# A nanobody against a DNA-binding protein from Bacillota

The starting design was a 114-residue nanobody set against a largely helical site on a DNA-binding protein from Bacillota, possibly a single domain of that protein. None of these binders was made or assayed, so all structures and binding effects are predictions.

Target sequence: MGITAITKETRRMSYDEVLESCGMMQLKCLAALVFVGLPLTANELAKKMANSGAIPYFDRNFVHPRLNELVEKGLVEVKGKRKCTVTGKTCAEYYLSDEGMKVILQLL

Starting nanobody: QVQLVESGGGLVQAEGSLRLSCLVSGDTSNTLFAGWYRQAPGKQREFVARIILGAGTQYADSVRGRFTISKDNSKKTLYLQMGSLQPEDTAVYYCRLRGRTSYWGQGTQVTVSS

Computed backbone of the complex, before any changes:
């Protein structure tokens, strides 16, 4: 039994701490995901956000790094892989984790 | 600093219409959603309508189909078009911008007579 298994503990952040740790584009991605209500690929999310004005034009680079950052924070999860409706290629799809959902719902 | 100023309230007969305006000044680059709330005498402030910026609109069940939220970015103005007004819609109406924090306007009184 390793010492690291006993001494490691996941700290649960308050909603205020999470909000302060997130950039505005990260929060915009969370808001767009909760509104859509379905897992999306990075390109699908970017297209929806561009169409609705959350980003100035369709470019995956506004969105995909934010999704990676949000996965690292535990607010977004990779839910699987599937054929992307924008590119036709198989790629990861993303959605809010339980913690990410709780965070964004507090703003609403 | 963000400032919000509501206007367009007043006295209206039941089944009438009003359009509320919220003029927004200051830096709004950190806004996630904009919306309208209301507070009737003796009640807690309640949600009416919001735009989740870059996503879409949401409405309270009590106003769905009667009220429409919109914005005009060139005029920096948030609107609430209120139709088929009823006496229970009587309240002070507040606009809100939400980012990391909330900004609220001063409120505008809407009174619906029977």

Residues are numbered sequentially along each chain, without an antibody numbering scheme. The nanobody's first binding loop, CDR1, rested on the target's Met24, Leu27 and Lys28 and reached its terminal Leu107 and Leu108. CDR2 met the target's Phe35, Ser52 and Leu108. CDR3 touched Leu107 and hydrogen-bonded to the backbone of Leu19 and Cys22.

At each step, a script made replacements in the running best, initially this design, and the variant was compared with it.

## Step 1. Positions 55 and 100

Ala55Ser and Arg100Glu were made together. The binder's Ala55 had touched the target's Phe35, while Arg100 had hydrogen-bonded to the backbone of Leu19 and Cys22.

When both were introduced, the prediction was looser binding, and neither was kept. The variant could not be placed reliably. Glutamate cannot donate hydrogen bonds to backbone carbonyls as arginine does, a plausible cause, though the pairing left the blame uncertain.

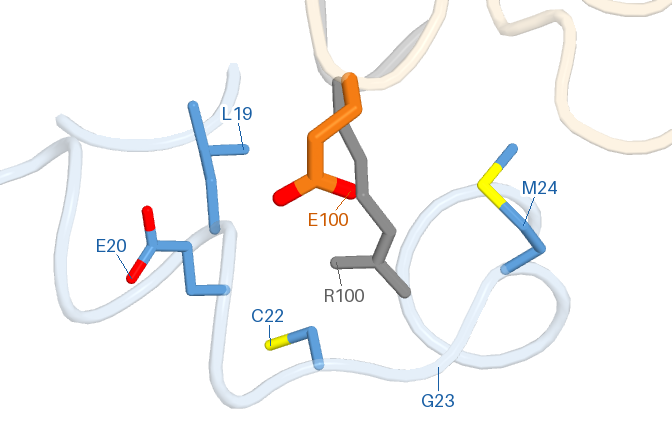
Arg100Glu, laid onto the earlier pose near target Leu19 and Cys22, with the old side chain gray, the new one orange and target residues blue. Here and below, any dashes link polar atoms that lie close in one sampled model; the discussion ignores those that don't recur across predictions.

## Step 2. Positions 54 and 55

Gly54Leu and Ala55Ser altered CDR2, where the Gly54 backbone had hydrogen-bonded to the target's Ser52 and Ala55 had met Phe35.

The variant's predicted grip tightened, and it became the running best. Leu54 lay against the target's Ser52 and Gly53, while Ser55 only grazed Phe35 and Ser52. The binder's neighboring Leu53 gained contact with target Lys28, Ala31 and Ala32. Greater nonpolar burial may have helped, but this step could not apportion the credit.

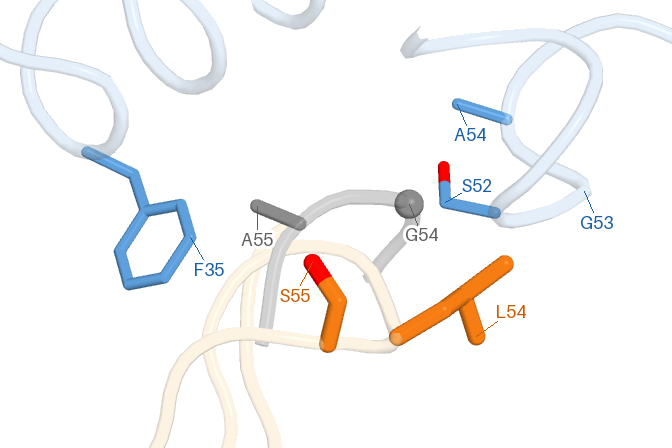
Gly54Leu and Ala55Ser beside target Phe35, Ser52 and Gly53.

## Step 3. Position 98

Arg98Phe put an aromatic ring in CDR3, where arginine had leaned on the target's Leu107.

Introducing it sharply lowered predicted binding, and it was discarded. No dependable pose emerged. A rigid ring may have fitted poorly where a flexible, charged chain had lain beside the end of the target.

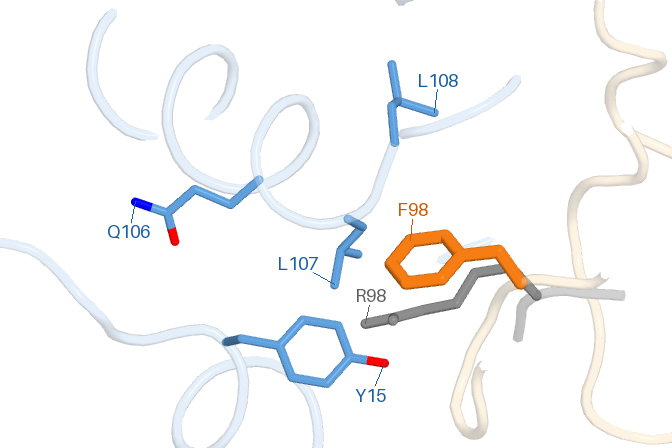
Arg98Phe near target Tyr15, Leu107 and Leu108.

## Step 4. Positions 33 and 98

Phe33Leu and Arg98Asn shortened two binder side chains. Phe33 had covered the target's Leu107 and Leu108, and Arg98 had also touched Leu107.

Predicted affinity was flagged as far down, and the pair was dropped. The position of the binder became uncertain. Either replacement, or both, could have weakened its hold on the terminal leucines.

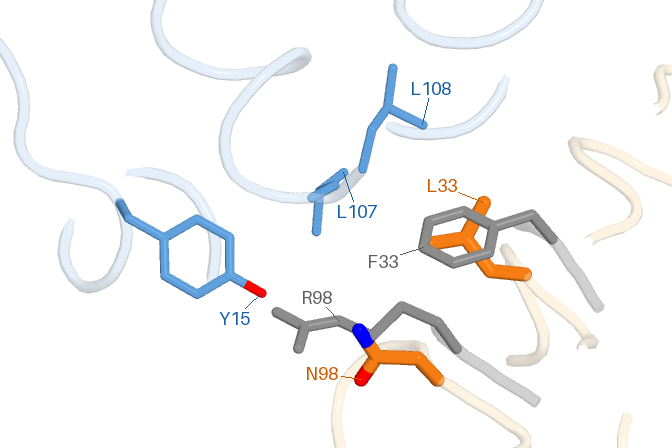
Phe33Leu and Arg98Asn around target Leu107 and Leu108.

## Step 5. Position 100

Arg100Gln removed the charge from the CDR3 residue that had hydrogen-bonded to the target backbone at Leu19 and Cys22.

In the modelled complex this was an affinity-reducing change, so arginine stayed. Glutamine kept the bond to Cys22 and touched Met24 and Leu27, but lost Leu19. Arginine's longer reach and multiple donor groups probably suited this stretch of backbone better.

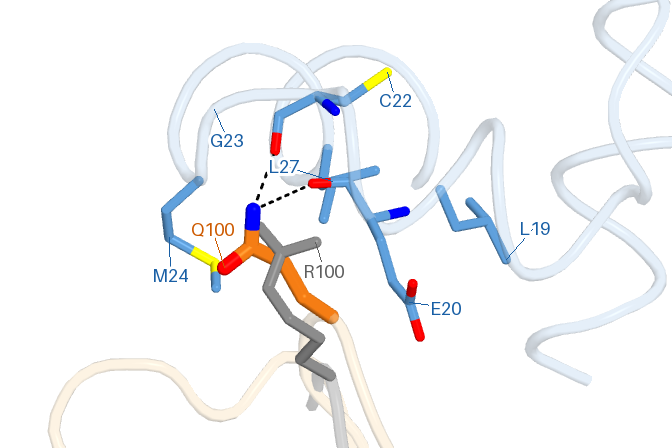
Arg100Gln beside target Leu19, Cys22, Met24 and Leu27.

## Step 6. Positions 30 and 32

Asn30Arg and Leu32Asn changed CDR1. Asn30 had rested on the target's Met24, and Leu32 on Met24, Leu27 and Lys28.

With both introduced, the calculation gave much looser binding, and neither was retained. There was no trustworthy pose. Asparagine may have been too polar for the leucine's greasy seat, or arginine may have been repelled by target Lys28.

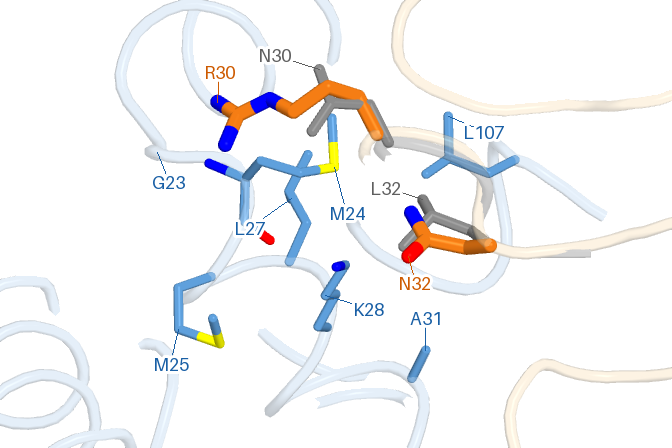
Asn30Arg and Leu32Asn, laid onto the earlier pose near target Met24, Leu27 and Lys28.

## Step 7. Position 50

Arg50Tyr replaced a CDR2 residue that had lain against the target's Leu108.

The predicted grip neither tightened nor loosened appreciably, and the running best kept arginine. Tyrosine touched the same leucine, suggesting that its ring could stand in for the hydrocarbon stem of arginine.

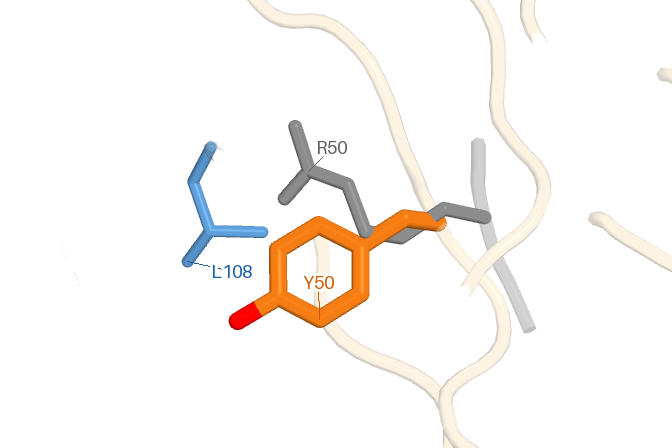
Arg50Tyr beside target Leu108.

## Step 8. Position 55

Ser55Ile put a branched nonpolar side chain where the binder's serine had only brushed the target's Phe35 and Ser52.

Introducing it left predicted binding about the same, and serine stayed. Isoleucine reached the target's Ala32, Phe35, Lys48 and Ser52. The contacts did not explain why this wider footprint brought no gain.

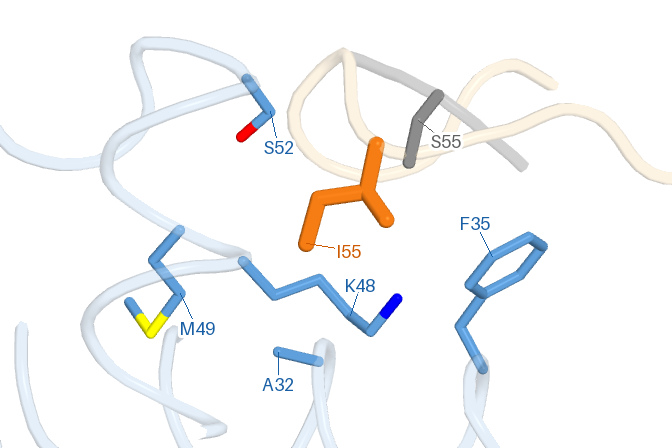
Ser55Ile among target Ala32, Phe35, Lys48 and Ser52.

## Step 9. Position 52

Ile52Pro changed a CDR2 residue that had pressed against the target's Phe35.

Predicted affinity rose greatly, and the variant became the running best. Proline still met Phe35, but its neighbors rearranged. The binder's Asn30 gained a hydrogen bond to target Lys28, Leu32 reached Ala31, and Phe33 reached Phe35. Meanwhile, Leu53 left target Ala32 and Leu54 left target Ser52. Proline's compact ring and restricted backbone may have reshaped CDR2 and let CDR1 settle closer.

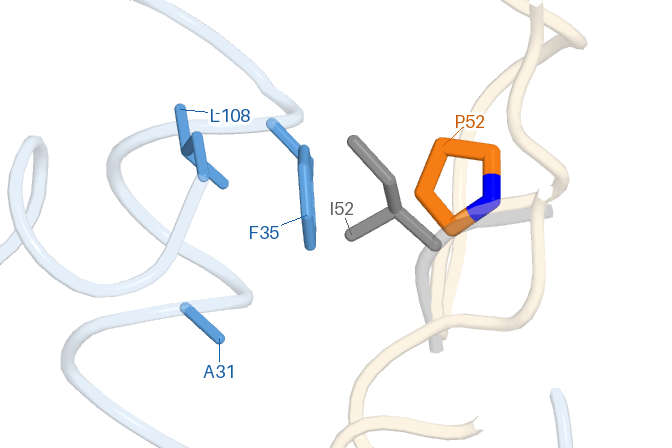
Ile52Pro near target Ala31, Phe35 and Leu108.

## Step 10. Position 58

Gln58Tyr enlarged another CDR2 residue in contact with the target's Phe35.

For the complex, this was predicted to reduce affinity, and it was not adopted. Tyrosine touched Phe35 and hydrogen-bonded to its backbone. However, the binder's Ser55 lost its own packing and hydrogen bond there, and Asn30 lost its bond to target Lys28. The new interaction apparently came at the expense of existing ones.

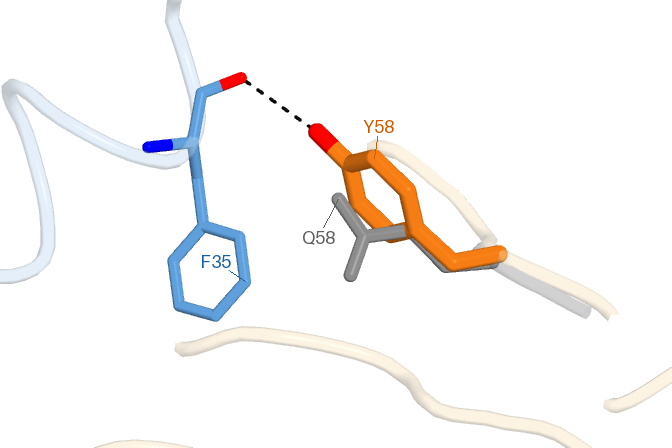
Gln58Tyr beside target Phe35.

## Step 11. Position 99

Gly99Lys added a long, charged side chain in CDR3, where glycine had made only glancing contact with the target's Met24.

With lysine introduced, the model gave tighter binding, and this became the running best. Lysine made no persistent target contact, but the adjacent Arg100 gained one with target Leu27. The benefit was probably indirect, perhaps because replacing a flexible glycine steadied the loop.

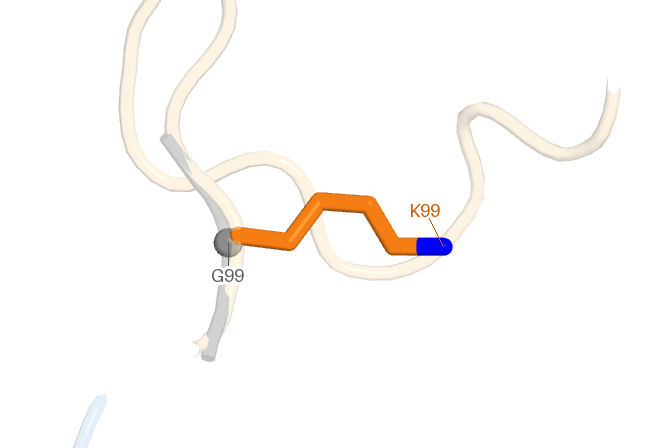
Gly99Lys, with no target residue close enough to be drawn.

## Step 12. Position 54

Leu54Gly restored the original CDR2 glycine. By now the leucine sat among the target's Ala32, Lys48 and Met49.

The predicted grip loosened greatly, so leucine was retained. Glycine merely skimmed the target's Ser52. This single reversal showed that Leu54 mattered in the running best, probably by filling a nonpolar niche formed by alanine, methionine and the stem of lysine.

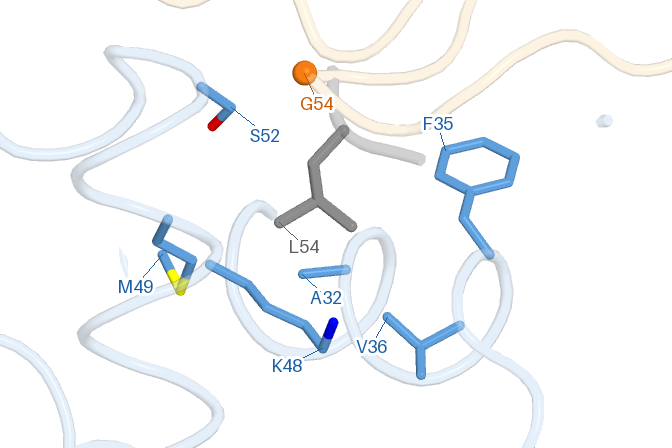
Leu54Gly near target Ala32, Lys48, Met49 and Ser52.

## Step 13. Position 98

Arg98Leu offered a shorter, nonpolar side chain in place of the arginine against the target's Leu107.

Introducing it lowered predicted binding, and it was set aside. Leucine still touched Leu107, but the binder's Phe33 lost that residue, and Arg50 lost target Phe35 and Leu108. Taken with the phenylalanine variant, this suggested that arginine's length or charge helped seat the surrounding interface.

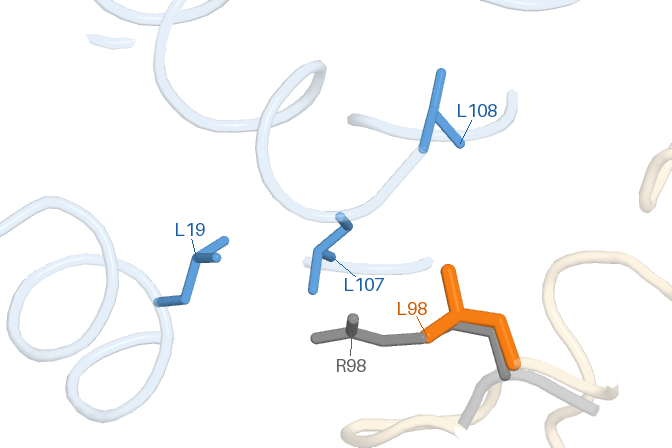
Arg98Leu near target Leu19, Leu107 and Leu108.

## Step 14. Position 55

Ser55Leu replaced the small CDR2 serine, which now lay against the target's Phe35.

Predicted affinity was marked down, and serine remained. Leucine found no lasting target contact. Isoleucine had been tolerated here before Pro52 arrived, so the cause may have been leucine's shape or the rearranged loop, rather than size alone.

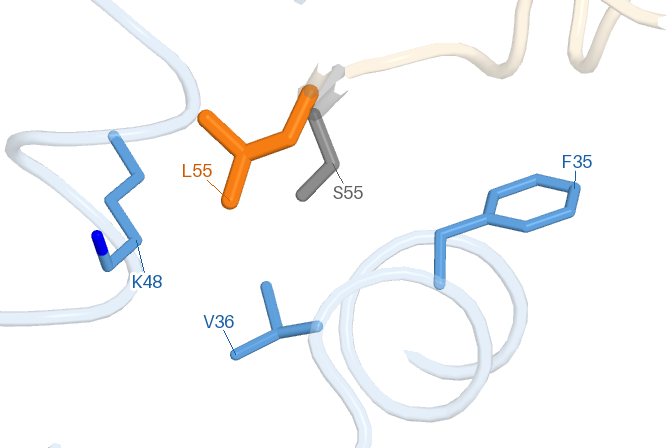
Ser55Leu near target Phe35, Val36 and Lys48.

## Step 15. Positions 32 and 54

Leu32Trp and Leu54Ile changed two binder leucines. Leu32 had touched the target's Met24, Lys28 and Ala31, and Leu54 the target's Ala32, Lys48 and Met49.

In the computed complex the pair was strongly affinity-reducing, and it was discarded. No convincing placement was found. Both positions stayed nonpolar, which pointed to shape: tryptophan's bulk, isoleucine's branching near the backbone, or both.

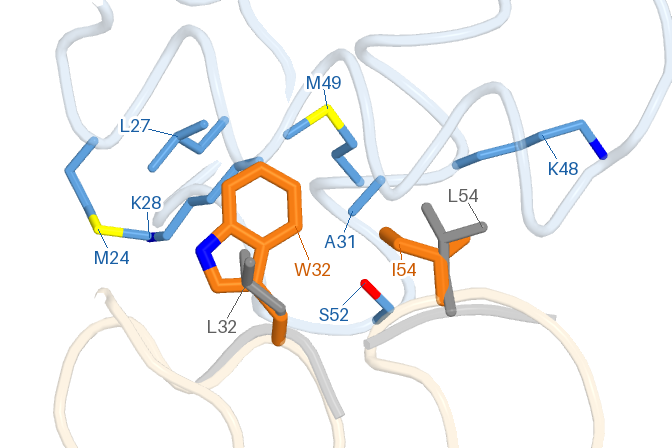
Leu32Trp and Leu54Ile, laid onto the earlier pose near target Met24, Lys28, Ala31, Lys48 and Met49.

## Step 16. Position 52

Pro52Ile returned the original residue to CDR2, where proline had rested on the target's Phe35.

With isoleucine back, the prediction was much looser binding, so proline stayed. Isoleucine touched target Ala31 and Phe35, and the binder's Leu53 and Leu54 regained earlier contacts. However, Leu32 lost target Ala31, while Phe33 and Arg50 lost Phe35. This supported the inference that proline worked by positioning other residues.

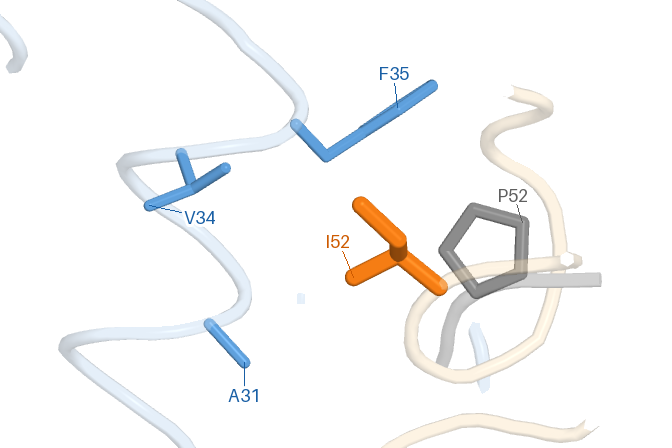
Pro52Ile beside target Ala31, Val34 and Phe35.

## Step 17. Position 33

Phe33Glu put an acid in CDR1, where the ring had bridged the target's Phe35, Leu107 and Leu108.

The modelled grip loosened drastically, and phenylalanine was kept. The variant had no reliable pose. Glutamate probably failed to cover this hydrophobic patch, and burying its charge there would have been costly.

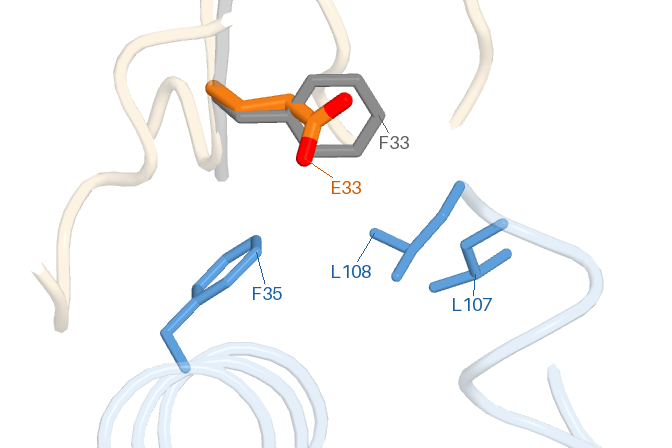
Phe33Glu, laid onto the earlier pose among target Phe35, Leu107 and Leu108.

## Step 18. Positions 33 and 98

Phe33Glu was combined with Arg98Tyr. Both original binder residues had touched the target's Leu107, and Phe33 had also met Phe35 and Leu108.

Introducing the pair greatly lowered predicted binding, and neither was carried forward. Again the binder could not be placed with assurance. Glutamate alone had sufficed for such a loss, so tyrosine offered no evident rescue, and its own effect remained unknown.

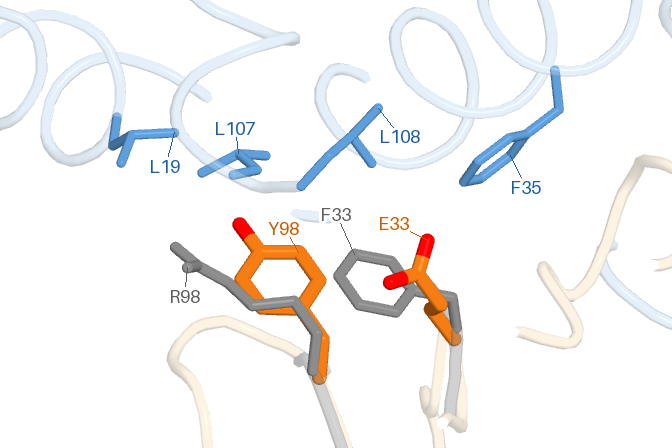
Phe33Glu and Arg98Tyr, laid onto the earlier pose near target Phe35, Leu107 and Leu108.

## Step 19. Position 52

Pro52Trp placed a large aromatic side chain where the binder's proline had met the target's Phe35.

Predicted affinity went down, and proline was retained. Tryptophan spread across target Ala31, Val34, Phe35 and Leu108, and the binder's Leu53, Leu54 and Arg100 gained contacts. Yet Phe33 and Arg50 lost Phe35, as they had with isoleucine, and Leu32 lost Met24. The broad ring may have partly compensated for disturbing its neighbors.

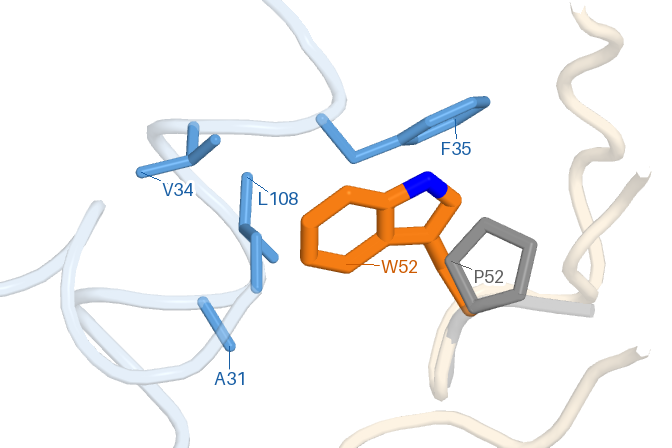
Pro52Trp among target Ala31, Val34, Phe35 and Leu108.

## What the predictions favored

The overall best was the design from step 11, carrying Ile52Pro, Gly54Leu, Ala55Ser and Gly99Lys. It was predicted to bind far better than the start, with a confidently modelled interface.

Final nanobody: QVQLVESGGGLVQAEGSLRLSCLVSGDTSNTLFAGWYRQAPGKQREFVARIPLLSGTQYADSVRGRFTISKDNSKKTLYLQMGSLQPEDTAVYYCRLRKRTSYWGQGTQVTVSS

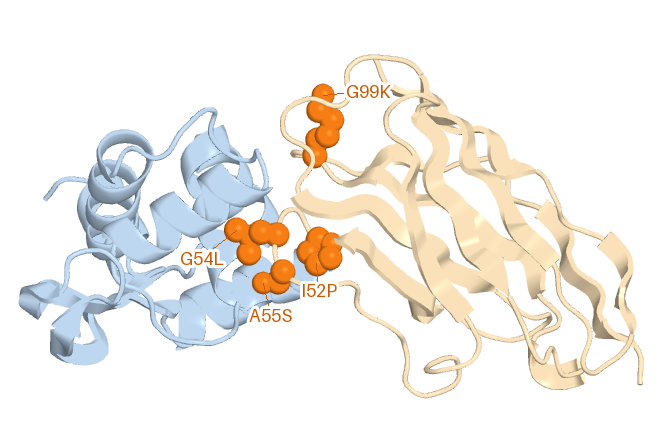
The whole final complex, with the target pale blue, the binder pale orange and the side chains that differ from the start as orange spheres.

The predictions favored close nonpolar coverage of the target's Phe35, Leu107 and Leu108. The binder's aromatic Phe33 spanned that patch, while compact Pro52 apparently let Phe33, Arg50 and its other neighbors gather around Phe35. Leucine at binder position 54 filled the niche by target Ala32, Lys48 and Met49. Leu32 lay along the helix bearing Met24 and Lys28, though it was never replaced alone.

In CDR3, long, positively charged side chains were preferred: Arg98 against target Leu107, Arg100 at the backbone of Leu19 and Cys22, and Lys99 in a seemingly indirect role. The binder's Tyr37 and Arg96 also hydrogen-bonded to the target's terminal backbone, but were never varied. Position 50 accepted tyrosine and position 55 isoleucine, without gain and only as tried before Pro52.

The predictions argued against an acid at binder position 33, glycine at 54, isoleucine or tryptophan at 52, leucine at 55, tyrosine at 58, phenylalanine or leucine at 98, and glutamine at 100. Above all, they favored side chains that fitted their own site while leaving their neighbors in contact with the target.